Side-chain substitutions in a minibinder against a Bacteroidota DUF1987 protein

The starting design was an 88-residue minibinder, modeled with its second and third helices lying against a mostly helical face of a DUF1987 domain-containing protein from Bacteroidota. All structures and binding changes here came from computation, and none were measured.

Target sequence: MDDLILKGSSVTPFVRLTASGEMNFQGRCIPENPQELFDELISWFNEYAVSPAAKTVLTFRFEYLNSASVKNVLHLLKTLVELLGDASELIVRWVYEEDDEIILEAGESLQMLLKIPFEFVPVPES

Starting binder: NKKAIKELKKLLLKLVKALDRGELDLAERLMKKVADRFVENVDDLTEPAFEFFMRALRRYLRFMRRKRRRRGRRRRRRRRRRRRRRRR

Predicted complex (target, then binder):
Amino acid sequence: MDDLILKGSSVTPFVRLTASGEMNFQGRCIPENPQELFDELISWFNEYAVSPAAKTVLTFRFEYLNSASVKNVLHLLKTLVELLGDASELIVRWVYEEDDEIILEAGESLQMLLKIPFEFVPVPES
Amino acid sequence: NKKAIKELKKLLLKLVKALDRGELDLAERLMKKVADRFVENVDDLTEPAFEFFMRALRRYLRFMRRKRRRRGRRRRRRRRRRRRRRRR
């Protein structure tokens, strides 16, 4: 299956989803209708889950994330847990700037709710 | 499901009270129940209800951060001992 690449904008993140199990999200996520973005992602993952990679690693590097987008990330991850089951090891890498408490706390909240492995990766401030 | 959301709100209020009182064991038990029901019903929450829950969750996580810091100090001491042995 082909990679999904979304270029992103000032309000939507860059996204790259690969059949190898490497999934990357970077940038700002504050769209007016986040469900439209995340429905496209879920459609891709439904096909991916038919024959997933042994590991599925989602790397999130958000610069800004509003509450509606946090809700959609939660829904995406919940859906992936259900779709993948035991067929793939689901891991989240949460990349955040060291002093960005808001992004860090969003990742910690998702970790608490989902019971999947999270790796928290601090990076220096720009 | 309105009934499930009402039950979730009741559990959330109990959790907030436990946090106000500093009742660590009760808060932890309540959060396990709250988290499961929240995830089950998240698609049916209004935006204000979702935001209210997320504020309570952040408060819980800050509360538990003190507990994690104590465990983290013990892990750091073990890692420091391993690093010293590797340097020798």

The binder's Phe38, Val39, Phe50, Phe53 and Leu57 covered a greasy patch that included the target's Val70, Leu74, Met112 and Leu113. Around it, binder residues Asp36, Arg62 and Arg65 formed salt bridges with the target's Lys115, Glu105 and Glu108, respectively. Each trial altered the best binder so far, the parent sequence, and was compared with it.

In the first trial, swapping Val34 to Ile and Leu57 to Gln left a weaker predicted binder. Position 34, in helix 2, stayed off the target. In helix 3, Leu57 had rested against the target's Ser109, Met112 and Leu113, whereas Gln hydrogen-bonded to Ser109 and lost Leu113. The new bonds probably did not repay burying a polar amide on an oily surface.

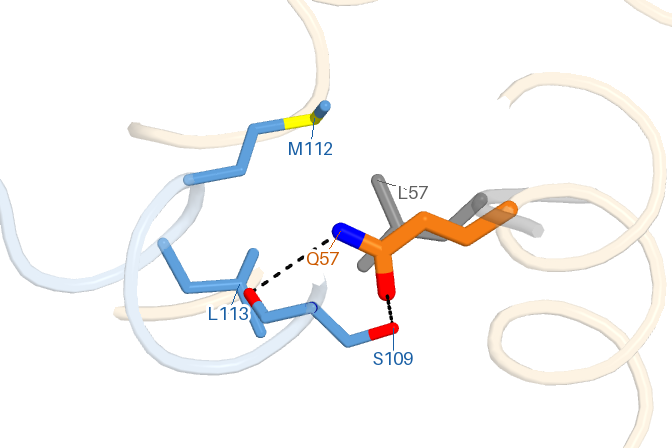
Leu57 to Gln, with the old side chain in gray, the new one in orange, and target Ser109, Met112 and Leu113 in blue. Dashes in these pictures mark polar contacts in a single prediction; only those that persist from model to model count as bonds in the text.

So here was the deal with Glu47 to Asp plus Leu61 to Ile, both in helix 3: predicted binding was about the same. Glu47 had only grazed the target's Ala68, while Asp formed a salt bridge with its Lys71. Ile61 kept leucine's contacts with target Glu108 and Ser109 and added Met112, but the binder's Asp43 lost its hydrogen bond to target His75. The parent stayed.

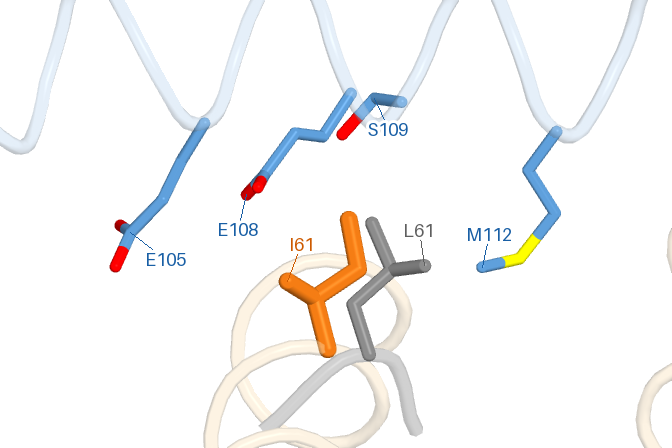
Leu61 to Ile, with target Glu105, Glu108, Ser109 and Met112.

When the binder took Arg58 to Lys and Arg62 to Lys, the complex was expected to form about as readily. Position 58 still just brushed the target's Glu105 and Ser109, and Lys62 preserved the salt bridge to Glu105. Either positive side chain apparently suited this acidic edge, and the parent was retained.

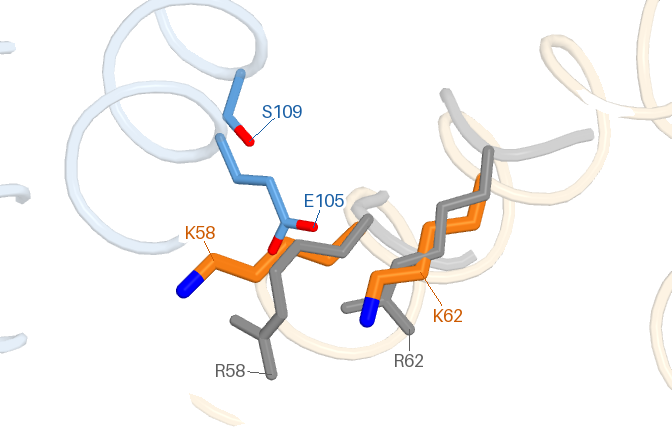
Arg58 to Lys and Arg62 to Lys, with target Glu105 and Ser109.

The modeled complex suggested that Asp36 to Lys, Met54 to Ile and Arg68 to His together loosened binding. Reversing the charge at 36 removed the salt bridge to target Lys115, a plausible cause. Ile54 also gave up methionine's faint contact with target Val70 and Ser109, while loop position 68 had no lasting contact either way.

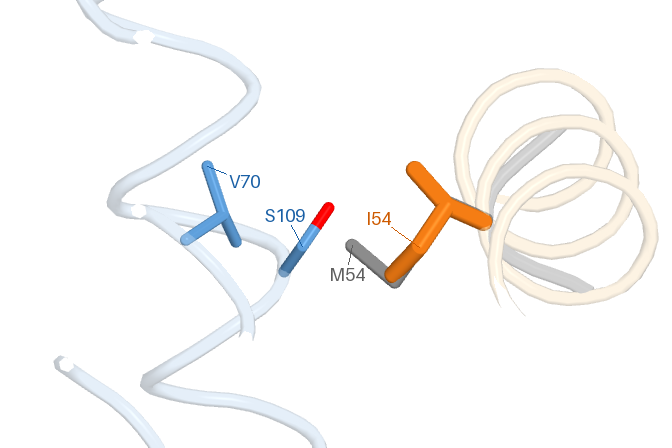
Met54 to Ile, with target Val70 and Ser109.

Changing Arg58 to Gln and Tyr60 to Ile left an equally good binder in the prediction, so the parent stood. Gln58 gained a hydrogen bond to target Ser109, while Ile60 lost the tyrosine's contact with target Met112. Nearby, the binder's Met54 reached target Leu113 as Phe53 and Leu57 left it. Gains and losses may have canceled.

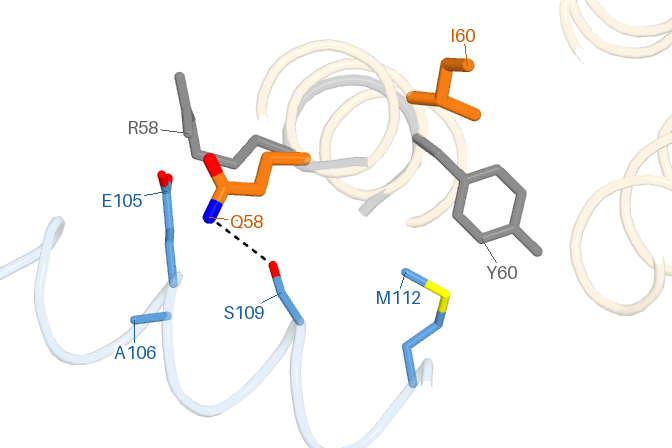
Arg58 to Gln and Tyr60 to Ile, with target Glu105, Ala106, Ser109 and Met112.

For Asp36 to Gln, Val39 to Asn and Phe50 to Lys, the verdict was far worse predicted binding. The variant could not be placed reliably, so its contacts were unknown. In the parent, Asp36 had paired with the target's Lys115, Val39 had leaned on its Lys78 and Leu113, and Phe50 had covered its Val70 and Lys71. Losing a charge and two hydrophobic side chains at once was probably too much.

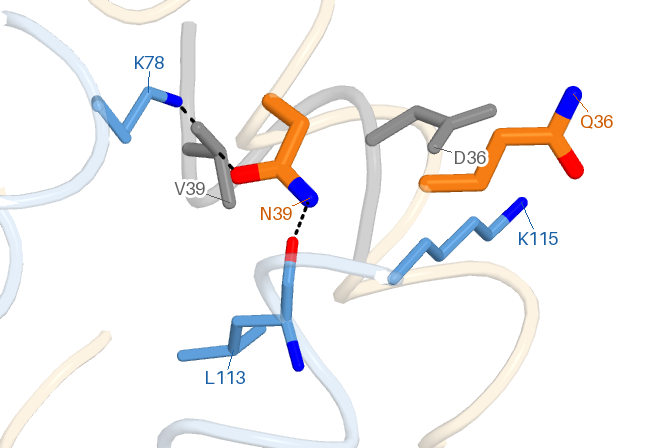
Val39 to Asn and Asp36 to Gln, with target Lys78, Leu113 and Lys115.

With Leu45 to Lys and Leu61 to Ile, the complex was predicted to form far less readily, and again no trustworthy arrangement emerged. Ile61 had been tolerated earlier, which pointed toward Lys45. The backbone of this loop residue had hydrogen-bonded to target Lys71, and another positive charge there may have repelled that lysine or disturbed the loop.

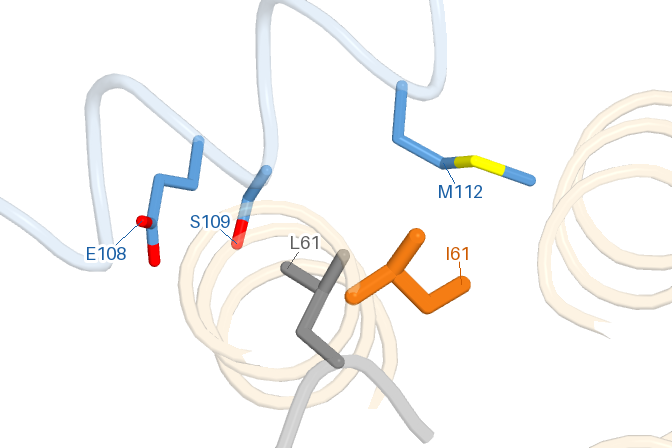
Leu61 to Ile, with the variant laid onto the parent's pose beside target Glu108, Ser109 and Met112.

Modeling indicated that Val39 to Gln, Arg58 to Lys and Arg65 to Asn greatly loosened binding. Gln39 kept the backbone hydrogen bond to target Lys78 but lost valine's packing against Lys78 and Leu113. Neutral Asn65 could not maintain the salt bridge to target Glu108, and the binder's Asp36 bridge also disappeared. Lys58 remained marginal and had been tolerated before, making the other two likelier causes.

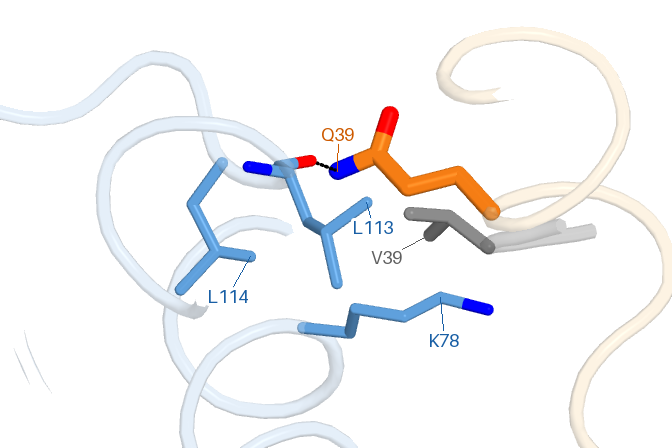
Val39 to Gln, with target Lys78, Leu113 and Leu114.

Swapping Leu57 to Tyr and Arg62 to Lys left a much weaker predicted binder. Tyr57 held on to target Leu113 but lost Ser109 and Met112, and the binder's Met31 also came off Met112. Lys62 touched target Glu105 without a salt bridge. Since Lys62 had been acceptable earlier, the bulky ring probably fitted poorly in leucine's place.

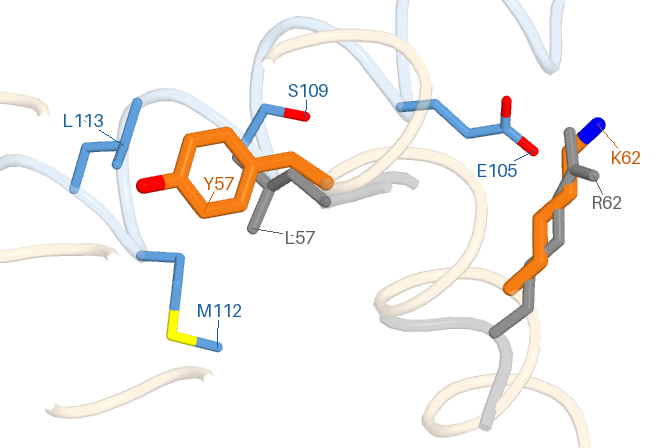
Leu57 to Tyr and Arg62 to Lys, with target Glu105, Ser109, Met112 and Leu113.

Here was how Ala35 to Leu plus Phe38 to Val came out: predicted binding was better. In helix 2, Ala35 had scarcely reached target Leu113, while Leu nestled against both Met112 and Leu113. The smaller Val38 kept Leu113 and released target Leu74, which the binder's Phe50 picked up. Binder Met31 left Met112 and Leu57 left Leu113. Redistributing the hydrophobic bulk may have improved the fit, though neither substitution was tested alone. This became the parent sequence.

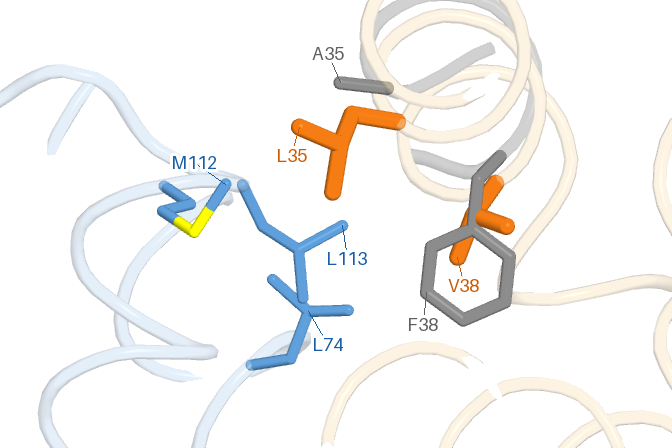
Phe38 to Val and Ala35 to Leu, with target Leu74, Met112 and Leu113.

When that parent received Leu45 to Met, Leu57 to Ile and Arg62 to Lys, the complex was expected to form less readily. Met45 preserved the backbone bond to target Lys71. Ile57 traded target Met112 for Leu113, and Lys62 lost the salt bridge to target Glu105. Leucine's particular shape may have mattered at 57, although the causes could not be separated.

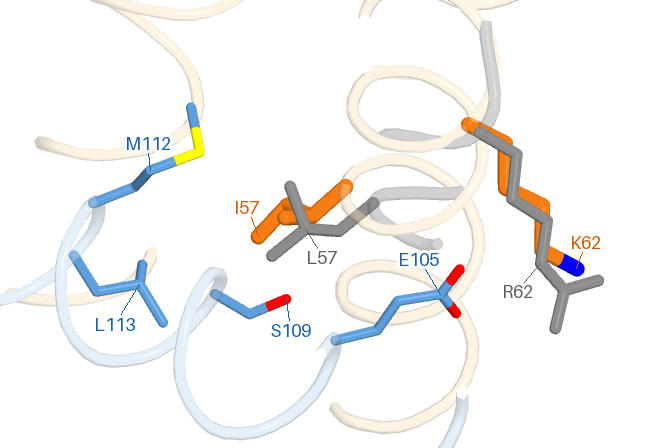
Leu57 to Ile and Arg62 to Lys, with target Glu105, Ser109, Met112 and Leu113.

The model suggested that Phe50 to Leu with Arg69 to Lys loosened binding sharply. Loop position 69 stayed clear of the target. Phe50 had spanned the target's Val70, Lys71 and Leu74, but Leu reached only Ser67 and Lys71. The binder's Asp36 and Asp43 lost their polar links too, though others formed elsewhere. The large ring was probably needed to cover that hydrophobic stretch.

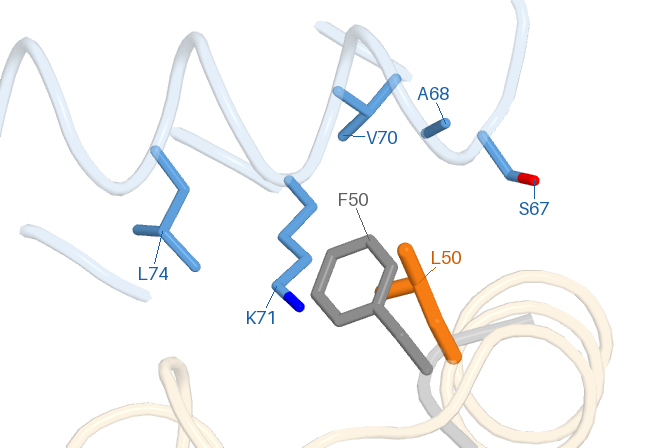
Phe50 to Leu, with target Ser67, Ala68, Val70, Lys71 and Leu74.

Changing Val39 to Ala and Leu61 to Val left a far weaker binder by prediction. Ala39 retained the backbone bond to target Lys78 but no longer lay against Lys78 or Leu113. Val61 kept target Glu108 and lost Met112, and the binder's Phe50 slipped off target Leu74. Both smaller side chains likely left gaps.

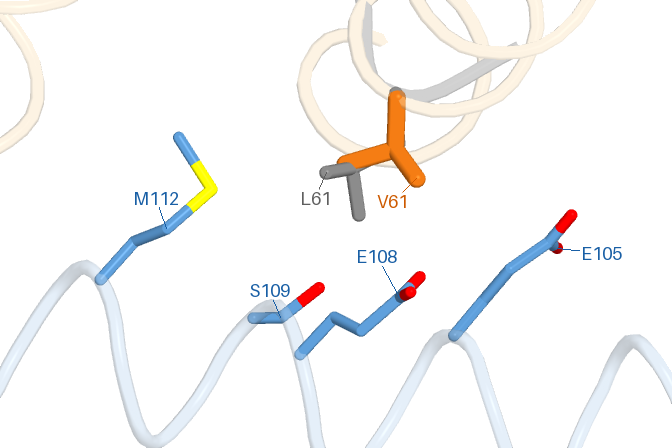
Leu61 to Val, with target Glu105, Glu108, Ser109 and Met112.

The story with Leu35 to Val, Arg58 to Lys and Leu61 to His was much worse predicted binding. Val35 still met target Met112 and Leu113, Lys58 still skimmed target Glu105, and His61 kept leucine's partners while adding a hydrogen bond to target Ser109. The binder's Glu51 and Arg62 lost some packing, but the contacts did not really explain so large a drop.

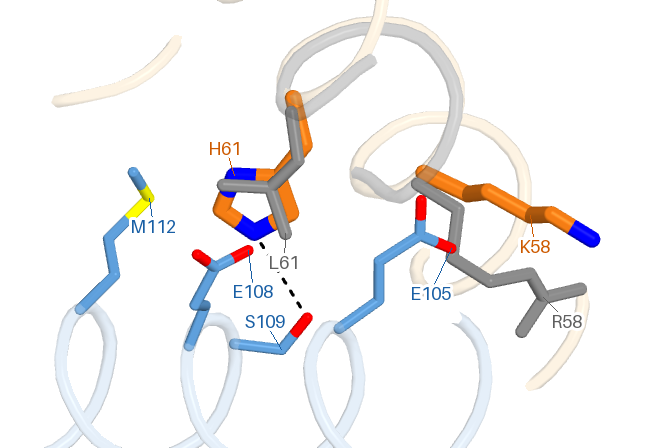
Leu61 to His and Arg58 to Lys, with target Glu105, Glu108, Ser109 and Met112.

With Met54 to Leu, Leu61 to Arg and Arg77 to Phe, the complex was predicted to form more readily. Arg61 kept leucine's contacts with target Glu108 and Met112, reached Glu105, and added a salt bridge to Glu108, while the binder's Arg62 and Arg65 let go of Glu105. Position 54 shifted from target Val70 to Ser67, and loop position 77 stayed off the target. Arginine's long stem and charged tip plausibly suited this boundary between greasy and acidic surface, though its share was not isolated. All three were carried forward.

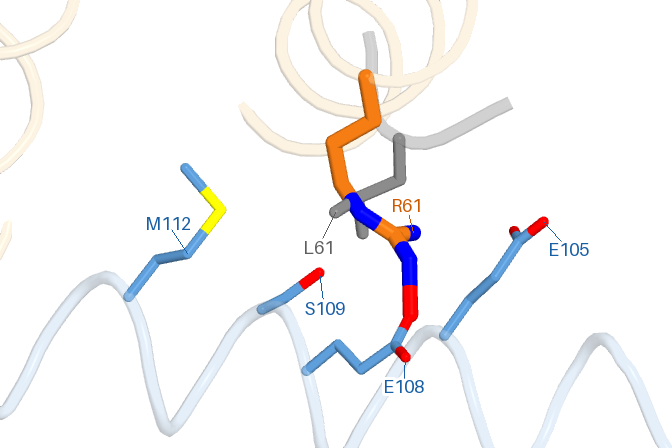
Leu61 to Arg, with target Glu105, Glu108, Ser109 and Met112.

The modeled complex suggested that Glu47 to Asp with Glu51 to Ala left binding about unchanged. Asp47 kept contact with target Ala68 and again formed a salt bridge to Lys71, while Ala51 mostly withdrew from target Ser67. This edge of the interface seemed forgiving, and the parent was kept.

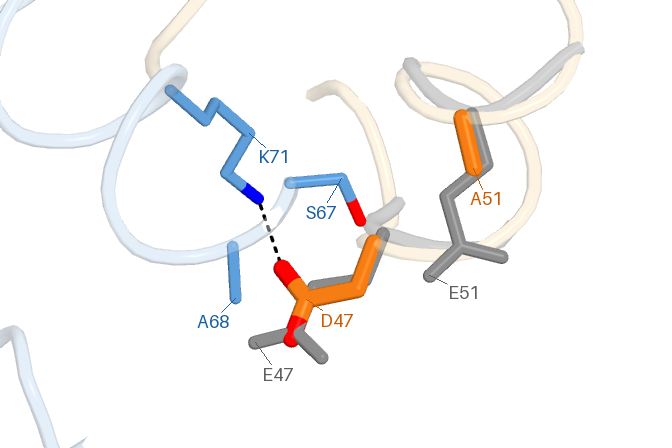
Glu47 to Asp and Glu51 to Ala, with target Ser67, Ala68 and Lys71.

The best design overall carried Ala35 to Leu, Phe38 to Val, Met54 to Leu, Leu61 to Arg and Arg77 to Phe. Its interface was modeled with confidence, and it was predicted to bind better than the start.

Final binder: NKKAIKELKKLLLKLVKALDRGELDLAERLMKKVLDRVVENVDDLTEPAFEFFLRALRRYRRFMRRKRRRRGRRRRFRRRRRRRRRRR

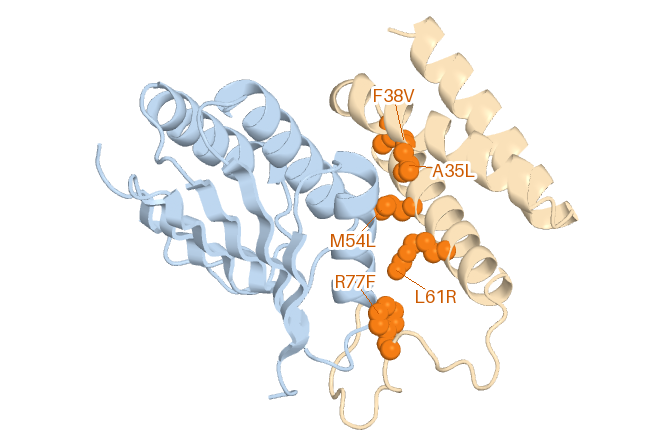
The whole final complex, with the target in pale blue, the binder in pale orange, and side chains that differ from the start as orange spheres.

Taken together, the predictions favored close hydrophobic coverage of the target's Val70, Leu74, Met112 and Leu113. On the binder, that meant Leu35 paired with Val38, along with Val39, Phe50 and Leu57. Every variant that replaced 39, 50 or 57 fared worse, though always with other substitutions present. At the rim, the predictions favored an acid at binder position 36 facing target Lys115, and positive charge, including Arg61, facing target Glu105 and Glu108. Binder positions 47, 51, 58 and 60 tolerated the changes tried in otherwise neutral variants. The things to avoid appeared to be polar or undersized side chains in the hydrophobic center, tyrosine at 57, and lysine at 36 or 45, next to the target's own lysines.